Client: The target is a response regulator from Campylobacter: MSNNILKNDLKIMLIEPNASSAEVEKALLEHISDVGHVLVQKNPLGALNLLRLSNSFSMIIAEINMPKINGFDFIKNLEKNDLLGIPVILMSADESLKDRAIEIGAFGFLQKPIYFADLKAMVEQAASMIL

The starting binder is a nanobody, numbered sequentially rather than by an antibody scheme: QVQLQESGGGLVQAGGSLRLSCAASGHTSRINAMGWFRQAPGKEREFVGAIYFVSDYKSYADSVKDRFTISRDNAKNTVYLEMNNLKPEDTAVYYCAARGIGYGSSYDPDNYAYWGQGTQVTVSS

Structure prediction before any mutation:
Amino acid sequence: MSNNILKNDLKIMLIEPNASSAEVEKALLEHISDVGHVLVQKNPLGALNLLRLSNSFSMIIAEINMPKINGFDFIKNLEKNDLLGIPVILMSADESLKDRAIEIGAFGFLQKPIYFADLKAMVEQAASMIL
Amino acid sequence: QVQLQESGGGLVQAGGSLRLSCAASGHTSRINAMGWFRQAPGKEREFVGAIYFVSDYKSYADSVKDRFTISRDNAKNTVYLEMNNLKPEDTAVYYCAARGIGYGSSYDPDNYAYWGQGTQVTVSS
């Protein structure tokens, strides 16, 4: 099997309810050379619906602190809907949530504010898992 | 796809130490976490501890916390279980397990796709 990943072939689901944060995060992601598309969802229910209809997403990056269904609940819903194999990266300003995020199944955790180098490394690590 | 091989089991007196190794081979790039489980005769397989590769997060069962340590050799796809202050109730077959991307507790053996054959640890009083 070829190990070559075409530039701009990663499709990322970004779940972020804060519009200003989503704009910054999307822009950072789009500067990663392997990222081809970033689809922003403001709430996790919309994201779940899209994921049930399509399995083309390479990874999911989601804020933990969301109303009604938080990032932890979102991961549980992925499991319940048999949407396995999609790495989930959780984001939060609260670093104390890191251990819990990993234990419930997140691939990784990013503390806000998000720095480009940390985001790029995490995306590249997640991408290597889906090859 | 992924093969796991445990080593390092044996007979040890209570209070002693052992180091178990688990070497992974095959399609190891898809492994996100590796863990240790154990099974004593007549009992169900129980979680001992796990390590997540990207985060380096480590989780342990309460019964072994502070006595057992999991570590990883990044270059060799090998995970170690350092067992100190061993007790007779630690006597069991110890299994290495590995999982890819997936959700759910590291404590649940059903969340691990790959398993080794096991290595016997016997702790005498």

Where does it sit?

Consultant: Binder Tyr103, in CDR3, occupies a pocket lined by target Ile75, Leu78, Glu79, Leu84 and Val88. CDR2 covers the target's Asp99–Glu103 helical stretch and Phe107, while CDR1 reaches its C-terminus. Every structure and outcome here is predicted, with no binding measured. Each round is compared with the baseline, the best design so far.

Client: In what direction, if any, would S29F/V54I/S55D/G102L move binding?

Consultant: Sharply downward, the prediction says, with no reliable pose. Binder Val54 originally meets target Phe107, and binder Ser55 meets target Ile102. Aspartate may suit that hydrophobic neighbor poorly, but no substitution is isolated.

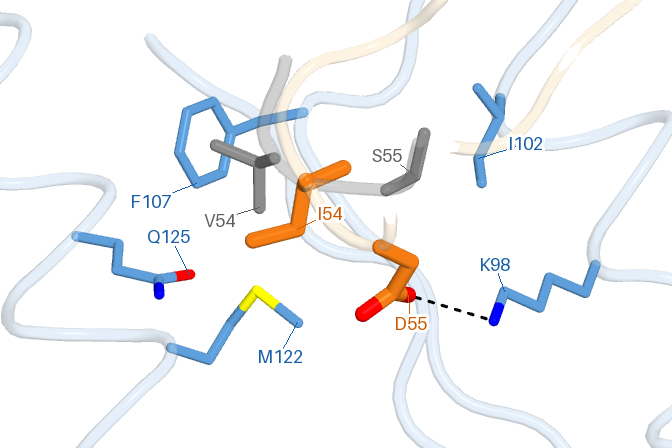
V54I and S55D near target Ile102, Phe107 and Gln125, with old side chains gray, new ones orange and target residues blue. Here and below, any dashes link polar atoms that lie close in one sampled model; the description keeps to bonds found in a majority of the models.

Client: Is S29R/I31V/Y103K/Y107W worse at binding than the baseline?

Consultant: Yes, it is predicted to be far worse, and cannot be placed confidently. Binder Tyr103 fills the pocket and hydrogen-bonds to the backbone of target Leu83 and Ile86. Burying lysine's charge there is probably costly.

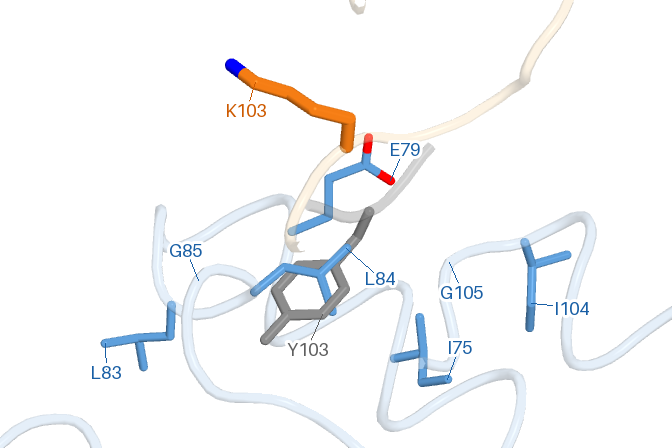
Y103K with target Ile75, Glu79 and Leu84.

Client: What would you anticipate from S55R/Y103N/S106N/Y107I?

Consultant: A large predicted decline, again without a dependable pose. Small, polar asparagine seems a poor filler for the target's greasy pocket, though arginine at binder position 55, beside target Ile102, could also contribute.

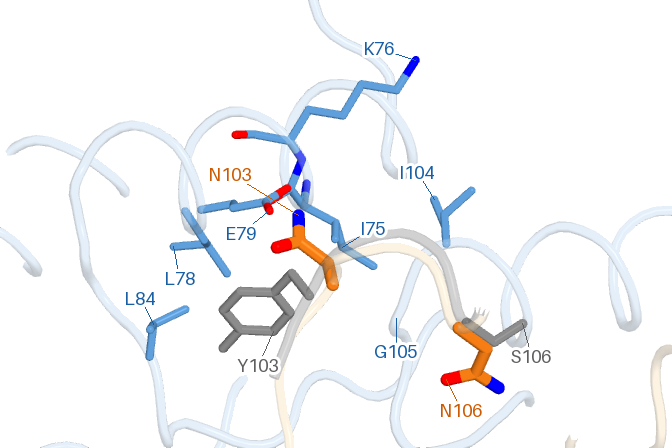
Y103N and S106N, laid onto the earlier design's pose, with target Ile75, Leu78 and Ile104.

Client: Might I101F/G104M/S106H be expected to bind more poorly?

Consultant: Yes, much poorer binding is expected, and the pose is uncertain. In the baseline, binder Ile101 rests against target Pro87, Phe107 and Met129, while binder Gly104 forms a backbone hydrogen bond with target Ile104. Extra bulk at either position might prevent that close approach.

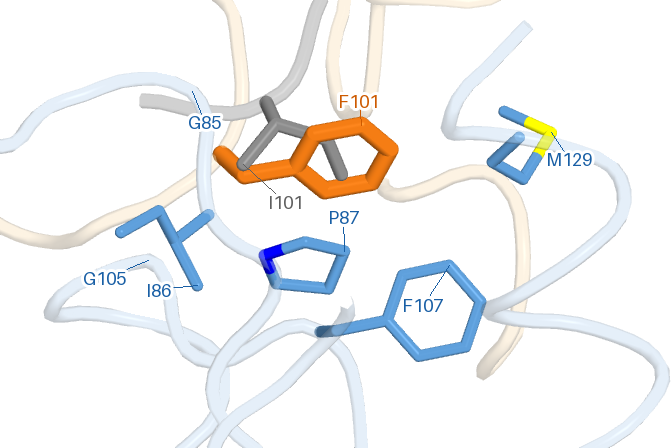
I101F with target Pro87, Phe107 and Met129.

Client: Which way would S29F/V54I/I101V move binding?

Consultant: Downward, as modelled. Binder Ile54 keeps valine's contacts, and Phe29 only grazes the target. Shortening binder residue 101 loses contact with target Gly85, a possible cause.

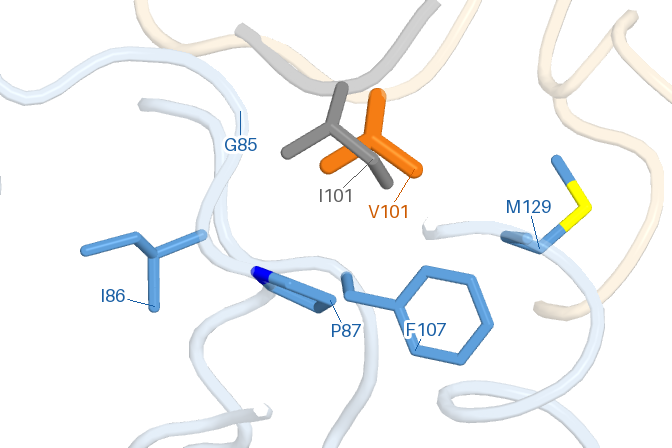
I101V with target Gly85, Pro87 and Phe107.

Client: Is Y52H/K58T/S106G/Y107R worse than the baseline?

Consultant: No, it is predicted to be about equivalent, so the baseline stays. Binder His52 preserves the contact with target Ile102 and adds a hydrogen bond to the backbone of target Phe107. The other substitutions remain marginal to the interface.

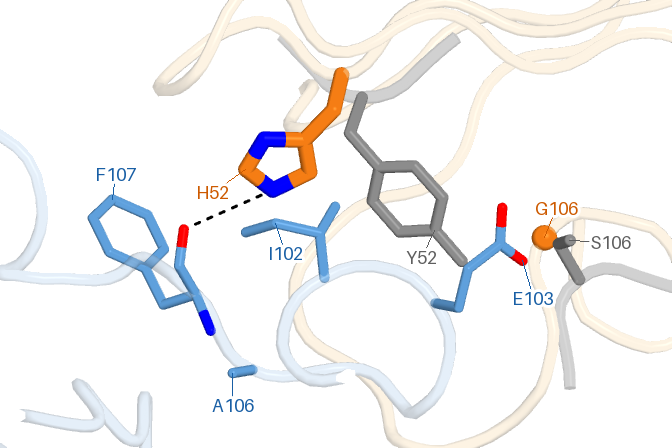
Y52H and S106G with target Ile102, Glu103 and Phe107.

Client: If you tried S29P/R30K/Y103F, what would you anticipate?

Consultant: A predicted decline. Lacking the hydroxyl, binder Phe103 loses tyrosine's hydrogen bonds, and its contacts with target Val88 and Gly105 also go. Binder Lys30 lies against target Leu131 without arginine's hydrogen bond. Either loss could matter.

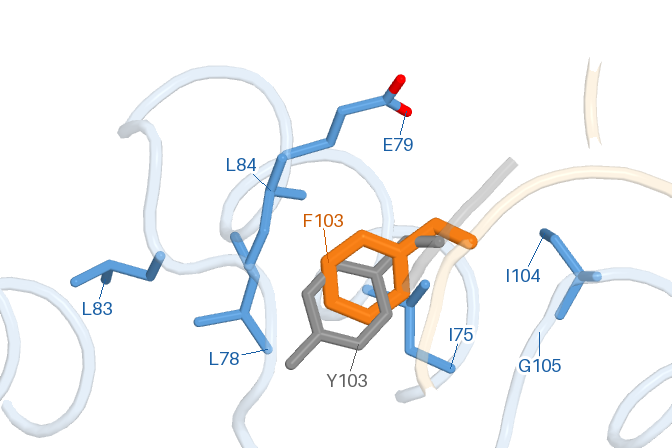
Y103F with target Ile75, Leu78 and Leu84.

Client: Might S29F/M34T/Y52H/Y107R bind more poorly?

Consultant: No, predicted binding is similar, and the baseline holds. Binder Arg107 gains a salt bridge with target Glu103, and binder Phe29 leans on target Leu131. Binder Arg30 loses its hydrogen bond to that leucine, perhaps offsetting the gains.

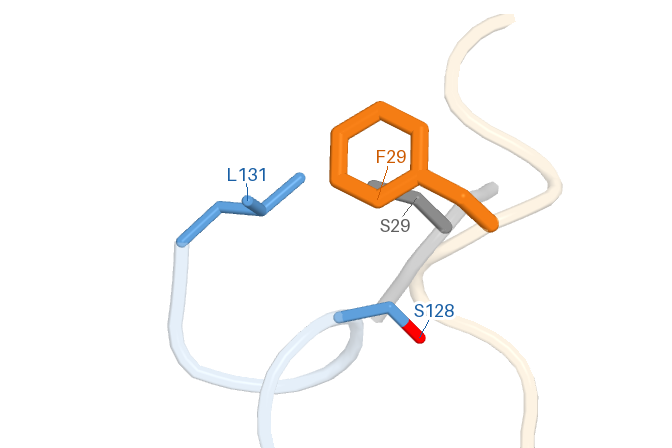
S29F with target Ser128 and Leu131.

Client: In what direction would I31A/G104P/S106A move binding?

Consultant: Steeply downward in the prediction, with no trustworthy pose. Proline restricts the backbone and has no amide hydrogen, so it may disrupt binder Gly104's pairing with target Ile104. The other replaced residues have only slight baseline contacts.

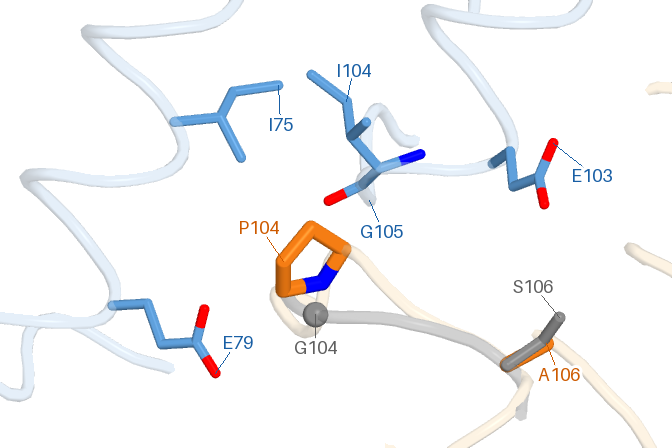
G104P and S106A, laid onto the earlier design's pose, with target Glu103, Ile104 and Gly105.

Client: Is N32R/S59R/I101V/S105E worse than the baseline?

Consultant: Yes, far worse as computed, and its placement is unresolved. Arginine might crowd binder position 32, beside target Phe107 and Met129, while binder Glu105 might repel target Glu103. Both explanations are conjecture.

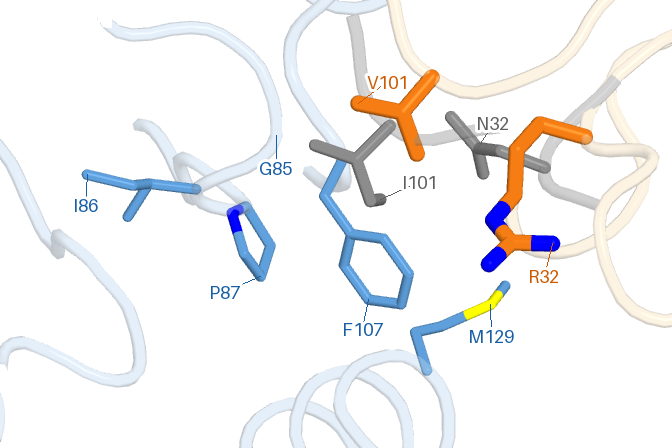
I101V and N32R with target Pro87, Phe107 and Met129.

Client: What would you anticipate from R30K/Y52H/Y103L/S106M?

Consultant: A predicted improvement, and this becomes the baseline. Binder Leu103 gives up tyrosine's hydrogen bonds but retains the hydrophobic contacts with target Ile75, Leu78, Leu84 and Val88. Where serine only brushed the target, binder Met106 lies against target Ile102 and Glu103, pairing backbones with the latter.

Binder His52 bonds to the backbone of target Phe107, and binder Lys30 to that of target Met129 and Leu131. Better nonpolar fit and added backbone bonds plausibly share the credit.

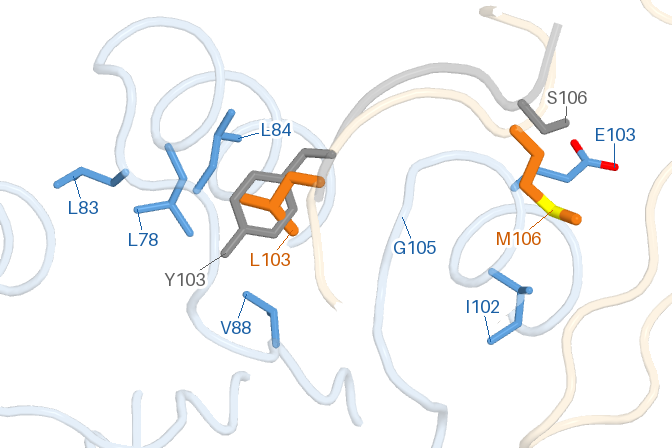
Y103L and S106M with target Leu78, Val88, Ile102 and Glu103.

Client: Might K58T/G102R/Y107R be expected to bind more poorly?

Consultant: No, it is predicted to bind far better, and all these substitutions carry into the new baseline. Binder Arg107 replaces tyrosine's hydrogen bond to target Glu103 with a salt bridge. Binder Ser59 now bonds to that glutamate too, and binder Leu103 pairs backbones with target Leu84.

Binder Thr58 has no lasting target contact, and Arg102 only slight ones. Since K58T and Y107R appeared together in a neutral round, the gain may depend on G102R or on the changed background.

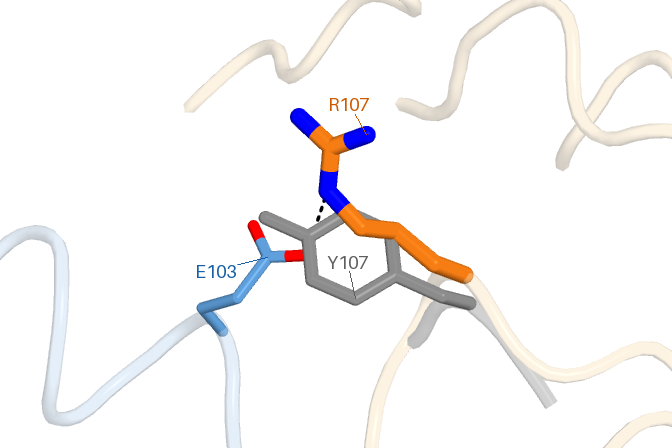
Y107R with target Glu103.

Client: Which way would V54L/Y57H/I101N/M106N move binding?

Consultant: Predicted binding stays roughly put, as does the baseline. Binder His57 hydrogen-bonds to target Asp99 as well as Glu103, and binder Leu54 adds contacts with target Met122 and Gln125. Binder Asn101 trades target Phe107 and Met129 for a backbone bond to Gly85. Binder Asn106 keeps its backbone pairing but leaves target Ile102, and binder Arg107's salt bridge disappears. Gains and losses seem to cancel.

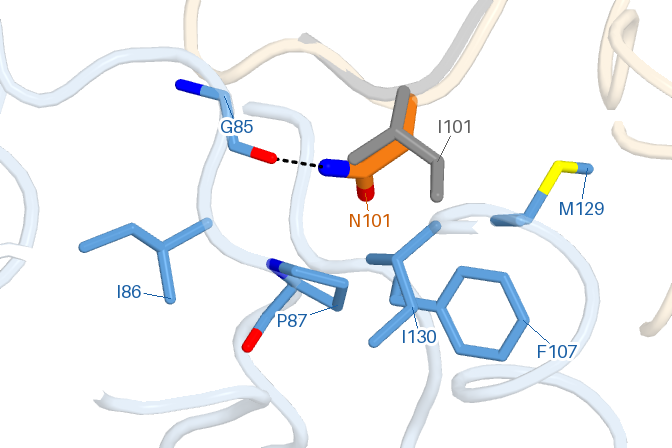
I101N with target Gly85, Pro87 and Phe107.

Client: Is K30F/Y57I/R102M/S105K worse than the baseline?

Consultant: Yes, the prediction is far worse. Binder Ile57 still touches the target helix but cannot hydrogen-bond to its Glu103, and binder Phe30 loses the bond to target Leu131. Those lost polar links may explain it, though binder Arg102's charge also goes.

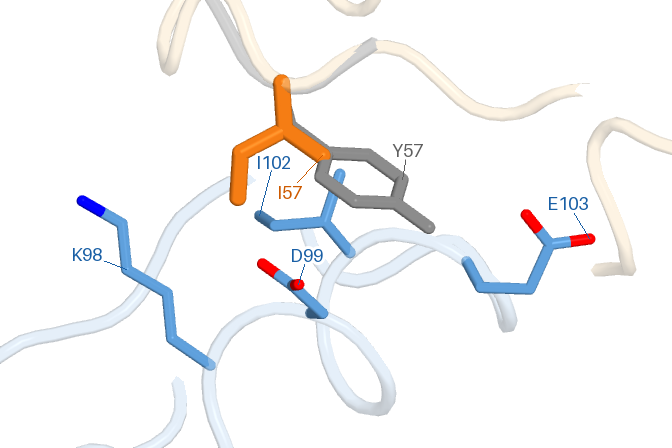
Y57I with target Lys98, Asp99, Ile102 and Glu103.

Client: If you tried S29R/R99S/S105R, what would you anticipate?

Consultant: A decline is predicted. Binder Arg105 gains contact with target Ile104, but binder Gly104's backbone bond to it vanishes. Binder Ile101 leaves target Pro87 and Phe107, and binder Asp108 approaches the like-charged target Glu79. CDR3 appears to shift, perhaps through added bulk or the removal of its Arg99.

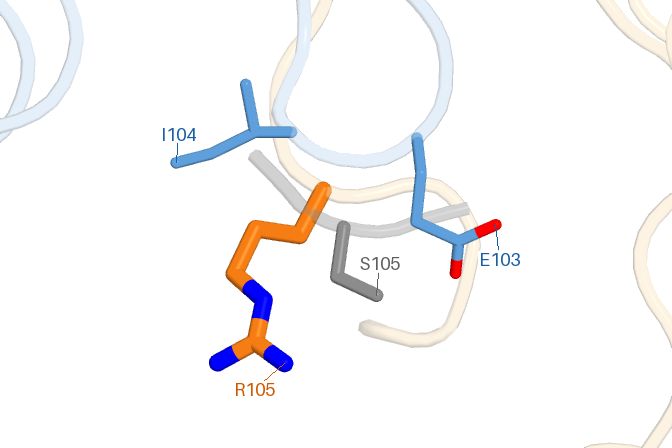
S105R with target Glu103 and Ile104.

Client: Might I31F/Y57F/S59N/R107N bind more poorly?

Consultant: Yes, poorer binding is expected. Binder Phe57 keeps the ring contacts but lacks the hydroxyl that bonds to target Glu103. Binder Asn59 and Asn107 hardly reach that glutamate, so its hydrogen bonds and salt bridge from these positions disappear together, the likely cause.

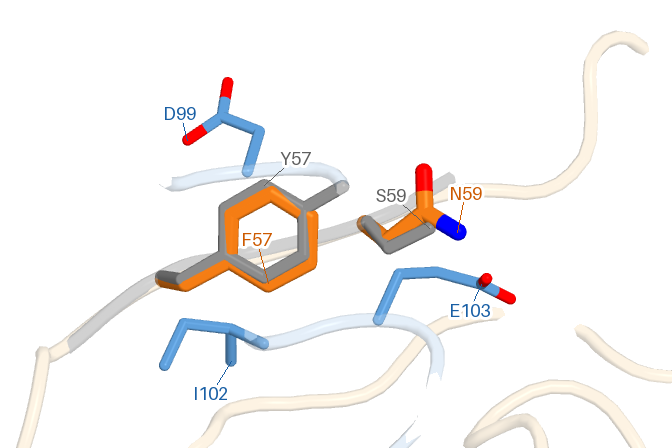
Y57F and S59N with target Asp99, Ile102 and Glu103.

Client: In what direction would I31T/R102L/L103Y/R107Y move binding?

Consultant: Strongly downward, as modelled. Binder Tyr103 returns to the pocket without its original hydrogen bonds or leucine's backbone link to target Leu84. Binder Tyr107 offers target Glu103 a hydrogen bond in place of the salt bridge, and binder Ser59 lets go of it. This undoes the contacts gained in round twelve, which may account for the drop.

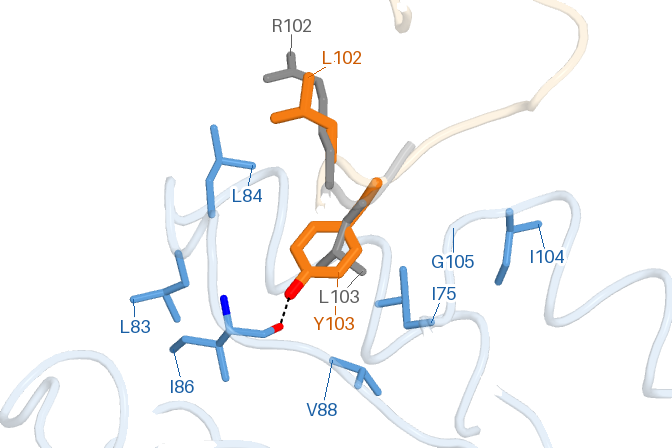
L103Y and R102L with target Ile75, Leu84 and Val88.

Client: Is S29P/Y57L/S105N worse than the baseline?

Consultant: Yes, it is predicted to be far worse. Binder Leu57 loses target Glu103 altogether. Binder Ile101 also slips from target Pro87 and Phe107, and binder Leu103 from target Ile75. A new salt bridge between binder Arg102 and target Asp82 apparently cannot compensate.

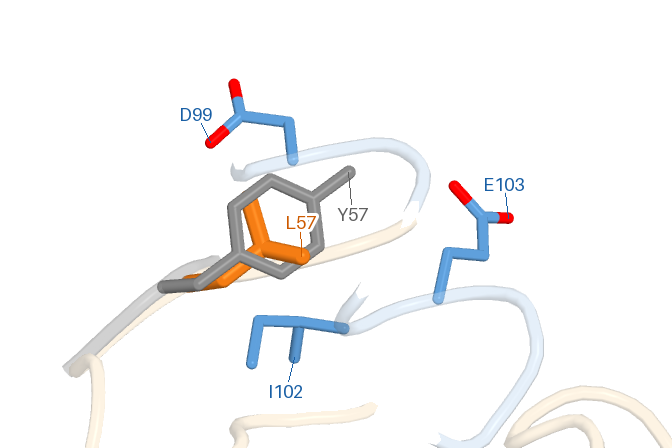
Y57L with target Asp99, Ile102 and Glu103.

Client: Which design is best overall?

Consultant: The round twelve design, carrying R30K/Y52H/K58T/G102R/Y103L/S106M/Y107R. It is predicted to bind far better than the start, with a confidently modelled interface.

Its sequence is: QVQLQESGGGLVQAGGSLRLSCAASGHTSKINAMGWFRQAPGKEREFVGAIHFVSDYTSYADSVKDRFTISRDNAKNTVYLEMNNLKPEDTAVYYCAARGIRLGSMRDPDNYAYWGQGTQVTVSS

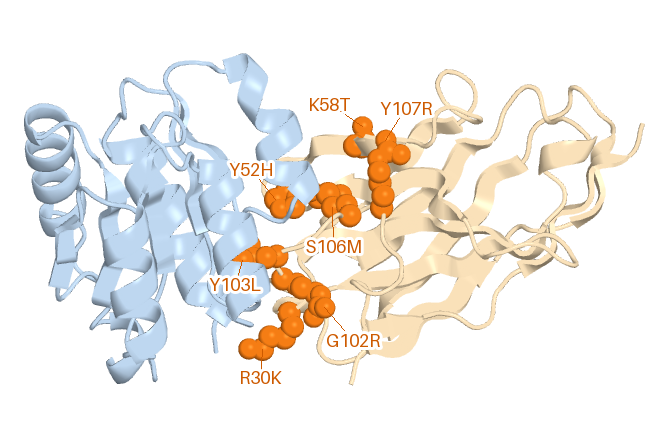
The whole final complex, target pale blue and binder pale orange, with side chains that differ from the start as orange spheres.

Client: What does this target want from a binder?

Consultant: The predictions favor a hydrophobic side chain, best represented by leucine, at binder position 103, filling the pocket of target Ile75, Leu78, Leu84 and Val88. They also favor hydrogen-bond donors and positive charge around target Glu103, supplied by binder Tyr57, Ser59 and Arg107. Histidine appears tolerable at 57.

The target's exposed backbone offers further anchors, used by binder Lys30, His52, Leu103, Gly104 and Met106. Binder Ile101 covers target Pro87, Phe107 and Met129, although asparagine with a compensating hydrogen bond appears in a neutral variant. Binder Arg102 seems worth keeping, though its slight contacts do not explain why.

On the binder, the predictions argue against lysine or asparagine at 103, nonpolar residues at 57, charge at 55, replacing Gly104 and enlarging Ser105. Because the substitutions always come in groups, each preference remains an inference.